Minibinder design against a bacterial nucleoside 2-deoxyribosyltransferase domain-containing protein

Target sequence: MRSVFLAGSIEMGVATDWQTQITNELGEDVAILNPRRDEWDASWRQSIDEPRFREQVEWELDNLDRADVIAMWFVPETKSPITLLELGLHARGGRLIVGCPDGYWRKGNIEVVCARHAIPLVGDWATFVAAVRARLT

Starting binder, 82 residues: NPDLDDAFFFITMAVAAAWEKFSPEDKAKAYALIRRLDEAEYGGDEEEEREFLSALLDLLEENDPDFDPEFAALIRRKLANS

In silico complex, binder last:
């Protein structure tokens, strides 16, 4: 069973919940690694000294390293610095599929990075889901 | 705020590029700072954004001895002017 990490905009839980949407579309034959968790508590100190925050961060980093596919979706209304970091971290690994619709504030930069590293980049949801599904089968 | 936006993007990508040079502890610190940056940006608090970006740049320079000091100075000027 292949795994997919859902890397992309969360924006304090207010960005479009594309993670649930793709989970429903991918079905039960995949292991979904979704960093957008219901038990995430925005009141935690966002600090290395807060154990619950640190454990979540370490979980995310570890699973980005071990996932078979990284499905990365940029929600256009977000700046999403975590997603930008993750793109840079994994650009060379061959496991990324990136969806970046029109309206994302740095779409031009995403295009250049993806082209430089031969990362599949698509602009619409249906094409994104199809590309992720193809990589998982 | 174009200077702040440039610093935001360039620092985030520079941290990613130097990531394997960071100790495990400093990787966790950098990730935490980027999470705080995200929160500050969402809340519209540009002063906090500048503070977290400056801290990320400091952490980057501490972990990457090859980081270009002239580029670091440019980014600090962008932050000061933002």
């Amino acid at each position: 069973m292949r795994s997919v990490f859902l890397a992309g905009s969360i924006e304090m839980g207010v960005a479009t919940d594309w993670q649930t949407q793709i989970t429903n579309e991918l079905g039960e034959d995949v292991a979904i690694l979704n960093p957008r968790r219901d038990e995430w508590d925005a009141s935690w100190r966002q600090s290395i000294d807060e154990p619950r925050f640190r454990e979540q961060v370490e979980w995310e980093l570890d699973n980005l390293d071990r996932a078979d596919v990284i499905a990365m979706w940029f929600v256009p209304e977000t700046k999403s610095p975590i997603t930008l970091l993750e793109l840079g971290l994994h650009a060379r690994g061959g496991r990324l599929i990136v969806g970046c619709p029109d309206g994302y504030w740095r779409k031009g930069n995403i295009e250049v990075v993806c082209a430089r590293h031969a990362i599949p980049l698509v602009g619409d949801w249906a094409t994104f889901v199809a590309a992720v599904r193809a990589r998982l089968t | 705020n174009p200077d702040l936006d440039d610093a935001f993007f360039f620092i985030t990508m520079a941290v990613a590029a130097a990531w394997e040079k960071f100790s495990p502890e400093d990787k966790a610190k950098a990730y935490a700072l980027i999470r705080r940056l995200d929160e500050a940006e969402y809340g519209g608090d540009e002063e906090e954004e500048r503070e977290f970006l400056s801290a990320l740049l400091d952490l980057l320079e501490e972990n990457d001895p090859d980081f270009d000091p002239e580029f670091a100075a440019l980014i600090r000027r962008k932050l000061a002017n933002s």

The binder meets the site with two helices. Helix 1 runs past the target's Lys79, Leu84, Leu85, Trp105 and Arg106. Helix 2 covers the target's Phe53, Val57, Glu60, Pro81 and Ile82 and reaches the loop around its Glu11 and Met12. All structures and outcomes here come from computed predictions, and no affinity is measured.

Each candidate is made from the best design so far and compared with it. Replacements are always in the binder, and target residues are identified as such.

Candidate 1. With glutamine in place of Arg36, the design is a better predicted binder. The arginine simply rests against the target's Gln46, whereas glutamine keeps that contact and adds a hydrogen bond to its backbone. A neutral amide of the right reach seems to suit this spot, and the replacement is kept.

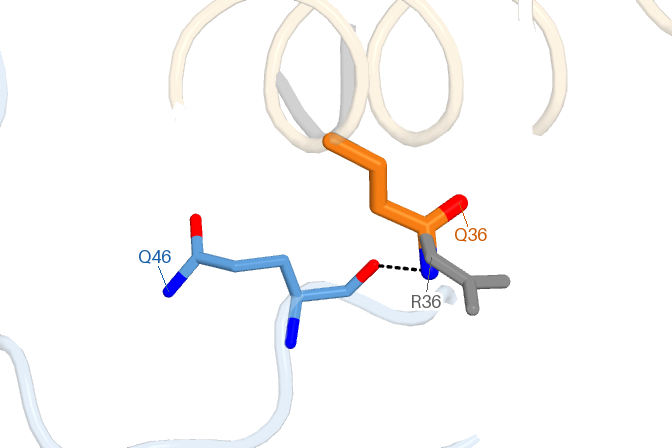
Glutamine in place of Arg36 beside the target's Gln46, with the old side chain gray, the new one orange and target residues blue. The close-ups each come from a single predicted structure, whose polar contacts are dashed; the description keeps to bonds found in a majority of the models.

Candidate 2. Isoleucine in place of Phe9 gives a poorer predicted binder and is dropped. The phenyl ring spans the target's Leu84, Arg106 and Asn109. Isoleucine no longer reaches Asn109, and the binder's Met13 loses touch with Leu84. The shorter, branched side chain probably covers too little of this patch.

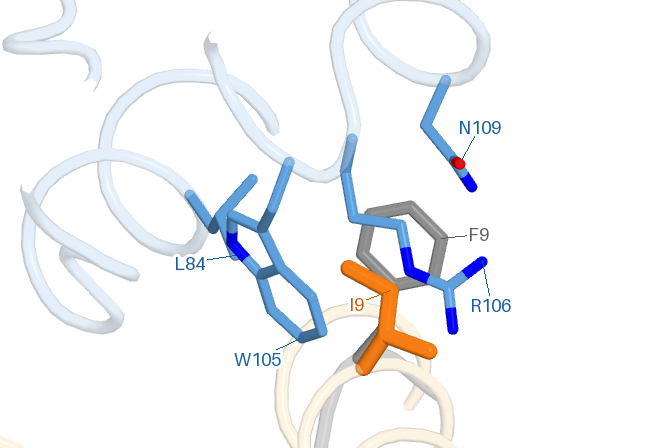
Isoleucine in place of Phe9, with the target's Leu84, Trp105, Arg106 and Asn109.

Candidate 3. Lysine in place of Arg35 and glutamate in place of Tyr42 make a better predicted binder, and both are carried forward. Lysine preserves the salt bridge to the target's Glu60 and the contacts with its Phe53 and Ile82. Tyrosine lies against the target's Val14, while glutamate only grazes its Ser9, Ile10 and Met12. The binder's Asp38 and Glu41 are no longer close to the target's Glu11, which may ease repulsion, but neither replacement can be credited alone.

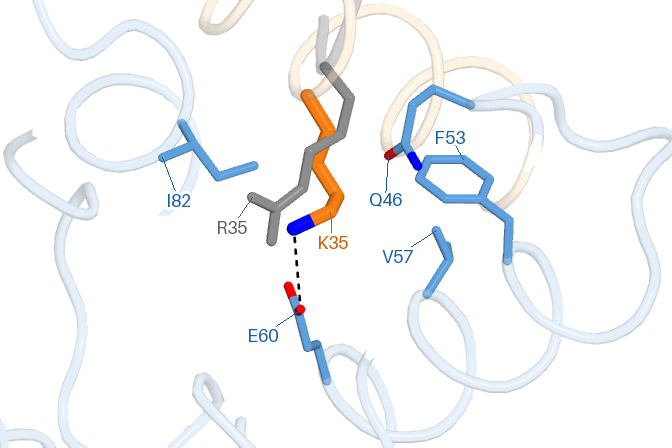
Lysine in place of Arg35, with the target's Gln46, Phe53, Val57, Glu60 and Ile82.

Candidate 4. Proline in place of Leu37 and glutamine in place of Glu41 yield a far poorer predicted binder, so neither stays. Position 37 still touches the target's Pro81, and position 41 trades contact with the target's Lys79 for a hydrogen bond to its Met12 backbone. Several helix 1 contacts disappear. Proline cannot donate a backbone hydrogen bond and may distort helix 2, though its effect is not isolated.

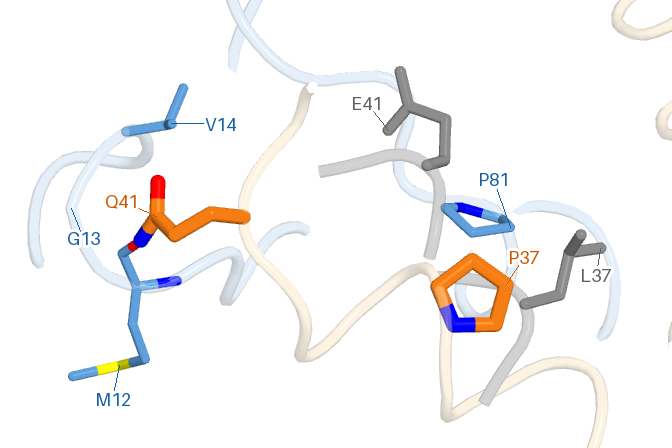
Glutamine in place of Glu41 and proline in place of Leu37, with the old binder laid onto the new pose and the target's Met12, Gly13, Val14 and Pro81.

Candidate 5. This design has histidine in place of Asp5, leucine in place of Met13, valine in place of Ala16 and histidine in place of Glu25. It is a far poorer predicted binder and is set aside. The histidines give up salt bridges to the target's Lys79 and Arg54, and leucine loses methionine's contact with the target's Leu84. Valine extends position 16 from the target's Gly88 to its Leu85 and Leu89. The lost charge pairs are a plausible cause, but any of the replacements could contribute.

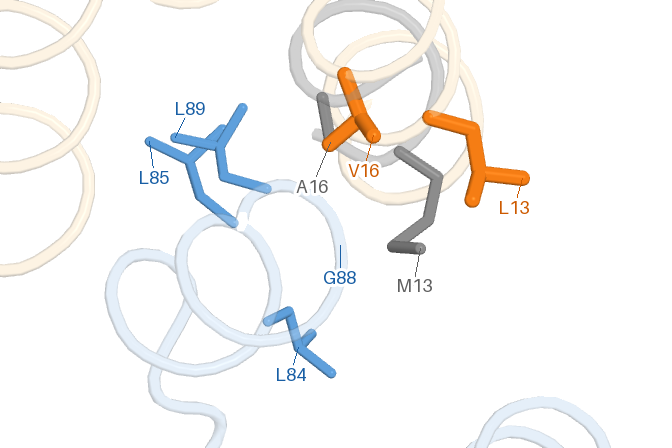
Valine in place of Ala16 and leucine in place of Met13, with the target's Leu84, Leu85, Gly88 and Leu89.

Candidate 6. Glycine in place of Ala32 leaves predicted binding about the same and is not adopted. Alanine's methyl group meets the target's Ile48 and Phe53, while glycine only brushes its Phe53 and Val57. The methyl apparently adds little.

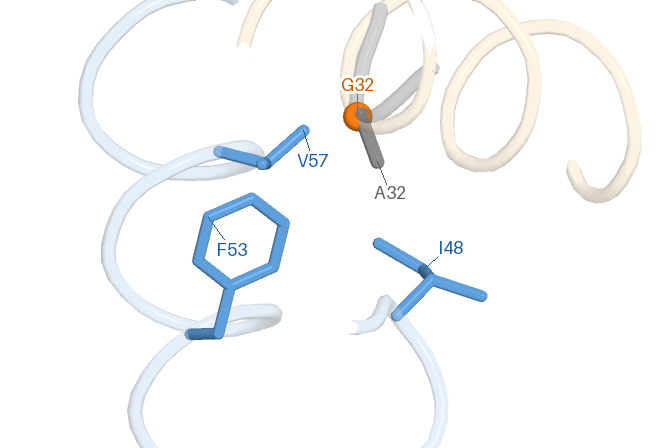
Glycine in place of Ala32, with the target's Ile48, Phe53 and Val57.

Candidate 7. With leucine in place of Lys29, the design is a comparable predicted binder, and lysine stays. Either side chain makes only glancing contact with the target's Ile48, so the added hydrophobic surface probably has little to bury itself against.

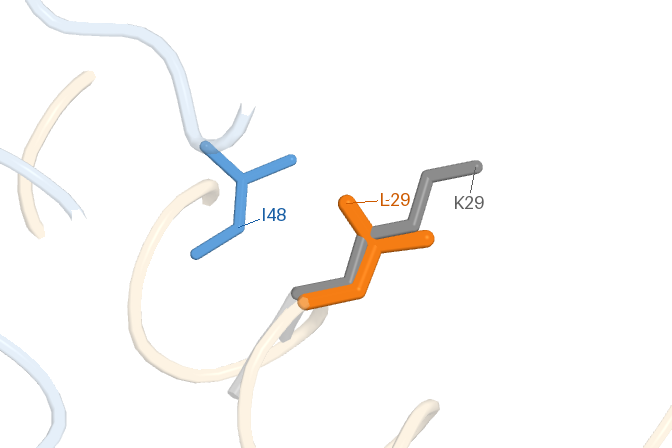
Leucine in place of Lys29, with the target's Ile48.

Candidate 8. Tyrosine in place of Phe9 and leucine in place of Lys27 produce a far poorer predicted binder, and the pair is discarded. Tyrosine meets the same target residues as phenylalanine. Leucine skims the target's Leu89, where lysine has no lasting contact. The salt bridge from the binder's Glu25 to the target's Arg54 is lost, but the contacts do not clearly explain so large a drop.

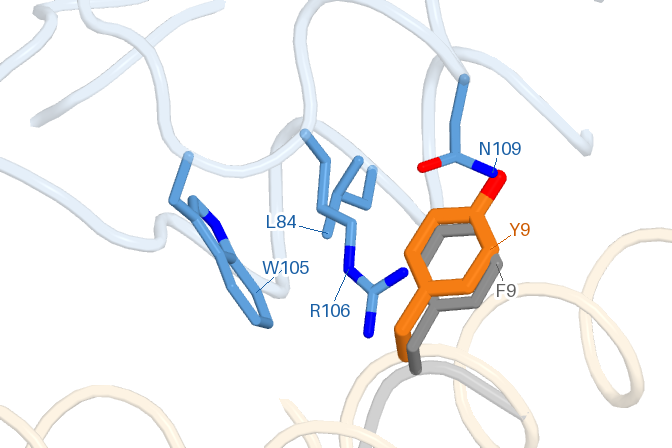
Tyrosine in place of Phe9, with the target's Leu84, Trp105, Arg106 and Asn109.

Candidate 9. Lysine in place of Ala28 makes a better predicted binder, which becomes the best design so far. Alanine touches the target's Ile48, whereas lysine reaches along its Glu58 and forms a salt bridge with it. That pairing appears to outweigh the nearby positive charge of the target's Arg54.

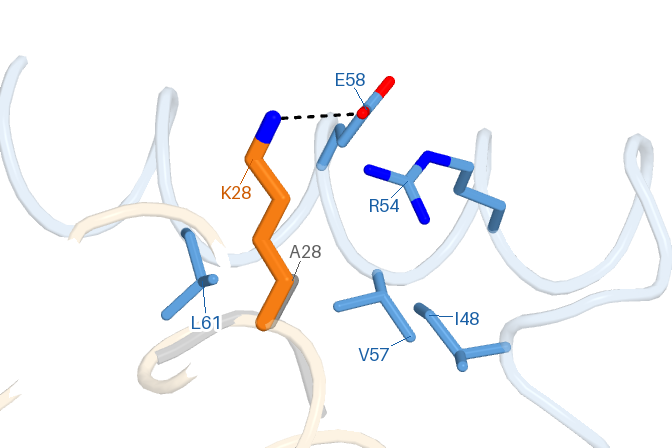
Lysine in place of Ala28, with the target's Ile48, Arg54, Val57, Glu58 and Leu61.

Candidate 10. With tryptophan in place of Leu37, the result is a poorer predicted binder, and leucine is retained. Both touch the target's Pro81. Despite some new contacts elsewhere, the binder's Phe8 leaves the target's Lys79, and the binder's Thr12 leaves the target's Pro81 and Leu84. The bulky indole may push helix 1 out of position.

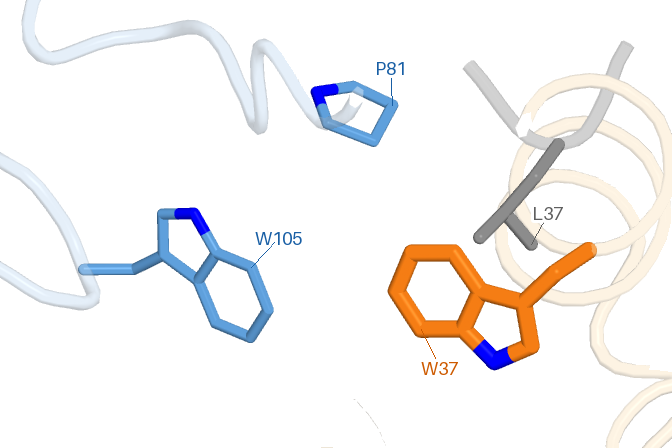
Tryptophan in place of Leu37, with the target's Pro81 and Trp105.

Candidate 11. This design has alanine in place of Asp5, leucine in place of Phe9, arginine in place of Lys28 and alanine in place of Glu42. It is a far poorer predicted binder and goes no further. Arginine keeps the salt bridge to the target's Glu58, and position 42 shifts from the target's Met12 to its Glu11. Position 5 loses its salt bridge to the target's Lys79, and leucine retains only the target's Arg106 among the ring's partners. These helix 1 losses echo candidates 2 and 5 and are the likelier causes.

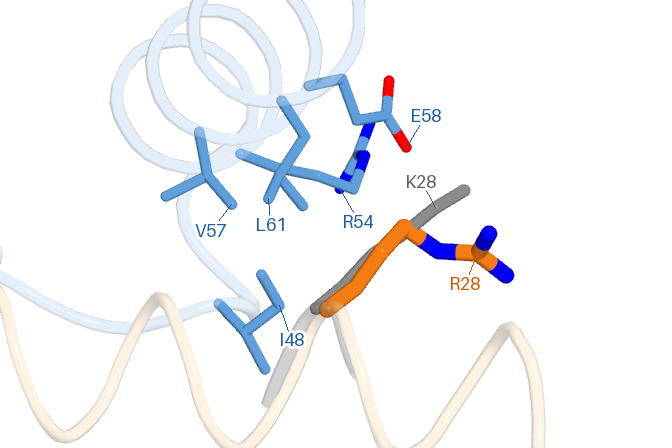
Arginine in place of Lys28, with the target's Ile48, Arg54, Val57, Glu58 and Leu61.

Candidate 12. Arginine in place of Phe9, lysine in place of Glu25, serine in place of Glu41 and lysine in place of Glu42 give a far poorer predicted binder. None is kept. Arginine abandons the target's Leu84 and Asn109 and sets a positive charge beside its Arg106, which loses its salt bridge to the binder's Asp6. Position 25 no longer pairs with the target's Arg54, while positions 41 and 42 keep their partners. Charge mismatch with the target's arginines is a reasonable, though unseparated, explanation.

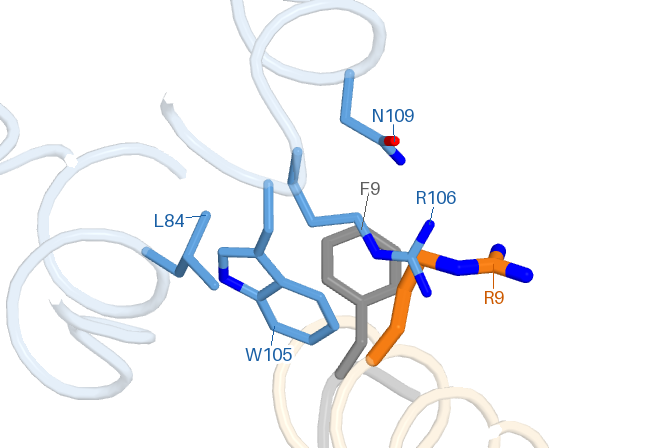
Arginine in place of Phe9, with the target's Leu84, Trp105, Arg106 and Asn109.

Candidate 13. Tyrosine in place of Phe9 and valine in place of Ile34 make a better predicted binder, and both are carried forward. Each keeps its predecessor's partners, which for valine are the target's Pro81, Ile82 and Leu85. The binder's Asp38 gains a hydrogen bond to the target's Ser9, although it and the binder's Glu39 now sit near the like charge of the target's Glu11. The smaller valine may let helix 2 settle differently. Tyrosine is evidently tolerated, which points to Leu27, or its combination with tyrosine, in candidate 8.

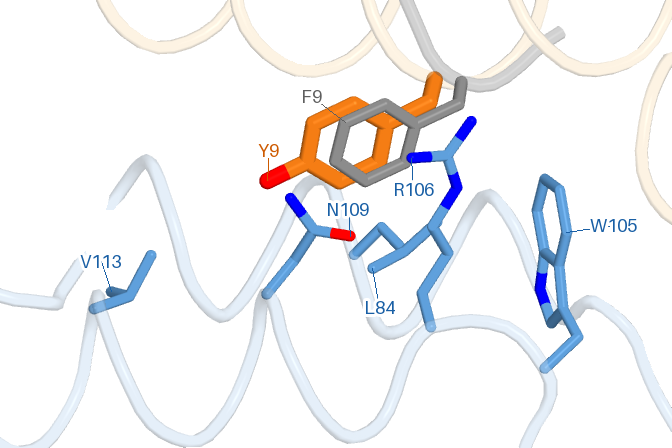
Tyrosine in place of Phe9, with the target's Leu84, Trp105, Arg106, Asn109 and Val113.

Candidate 14. Arginine in place of Lys29 leaves predicted binding essentially unchanged and is not taken up. Lysine has no consistent contact in this model, and arginine just grazes the target's Ile48. As in candidate 7, the position seems peripheral.

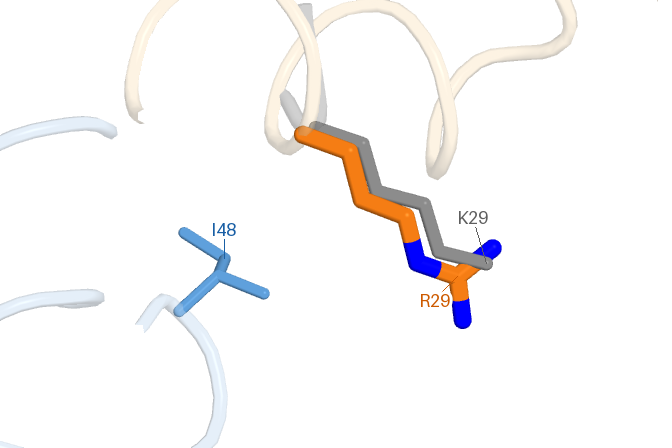
Arginine in place of Lys29, with the target's Ile48.

Candidate 15. With phenylalanine in place of Tyr9 and alanine in place of Glu41, the design is a similar predicted binder, so the best design so far stands. The ring keeps its partners, and alanine still touches the target's Lys79, which gains a salt bridge to the binder's Glu49. Unless the replacements offset each other, the tyrosine hydroxyl matters little, hinting that valine drives the gain in candidate 13.

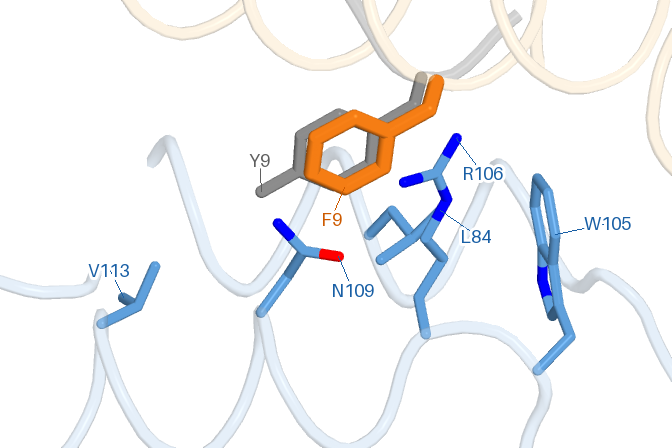
Phenylalanine in place of Tyr9, with the target's Leu84, Trp105, Arg106, Asn109 and Val113.

Candidate 16. This design has methionine in place of Phe8, valine in place of Thr12, glycine in place of Ala32 and alanine in place of Glu39. It is a better predicted binder, and all four are kept. Methionine holds the target's Lys79 and Pro81 but not its Trp105. Valine swaps threonine's hydroxyl for a methyl beside the target's Leu84 and Leu85, and alanine removes a negative charge next to the target's Glu11. Both make chemical sense, but neither is tested alone. Glycine, neutral by itself in candidate 6, gives up contact with the target's Ile48.

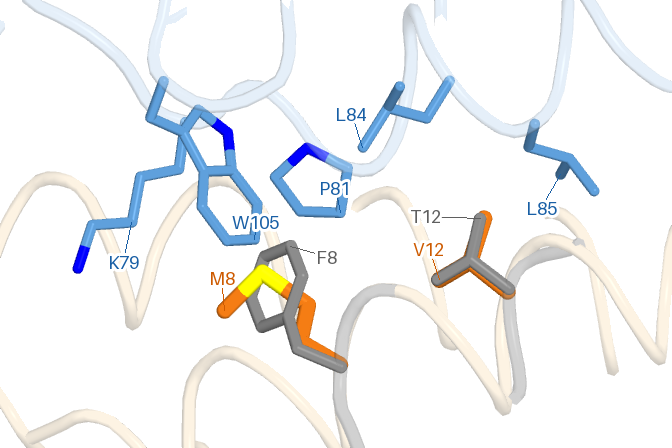
Methionine in place of Phe8 and valine in place of Thr12, with the target's Lys79, Pro81, Leu84, Leu85 and Trp105.

Candidate 16 is the best design overall. It is a far better predicted binder than the start, and its interface is modelled with confidence.

Final sequence: NPDLDDAMYFIVMAVAAAWEKFSPEDKKKAYGLVKQLDAAEEGGDEEEEREFLSALLDLLEENDPDFDPEFAALIRRKLANS

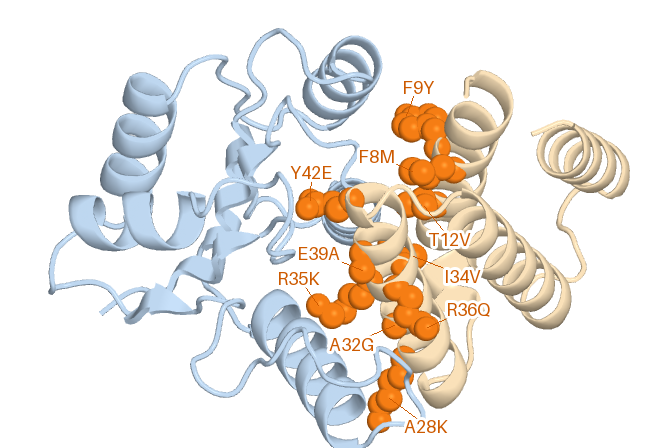
The final complex, with the target pale blue, the binder pale orange and side chains that differ from the start as orange spheres.

The predictions favor a hydrophobic center flanked by matched charges. Binder position 9 does best with an aromatic ring, phenylalanine or tyrosine, across the target's Leu84, Arg106 and Asn109. Valines at 12 and 34 and leucine at 37 fit the surface formed by the target's Pro81, Ile82, Leu84 and Leu85, though the valines are tested only in combination. The binder's Tyr31, never replaced, lies among the target's Val57, Leu61 and Ile82 and hydrogen bonds to its Glu60 and Glu86.

Around this center, the favored designs keep acidic residues at binder positions 5, 6 and 25, facing the target's Lys79, Arg106 and Arg54. Lysines at 28 and 35 pair with the target's Glu58 and Glu60, and glutamine at 36 bonds to its Gln46 backbone. Binder positions 29 and 32 tolerate the changes tried. The predictions argue against an aliphatic side chain at 9 or tryptophan at 37. On weaker evidence from combined replacements, they also disfavor arginine at 9, proline at 37, leucine at 27 and removing the acids at 5 and 25.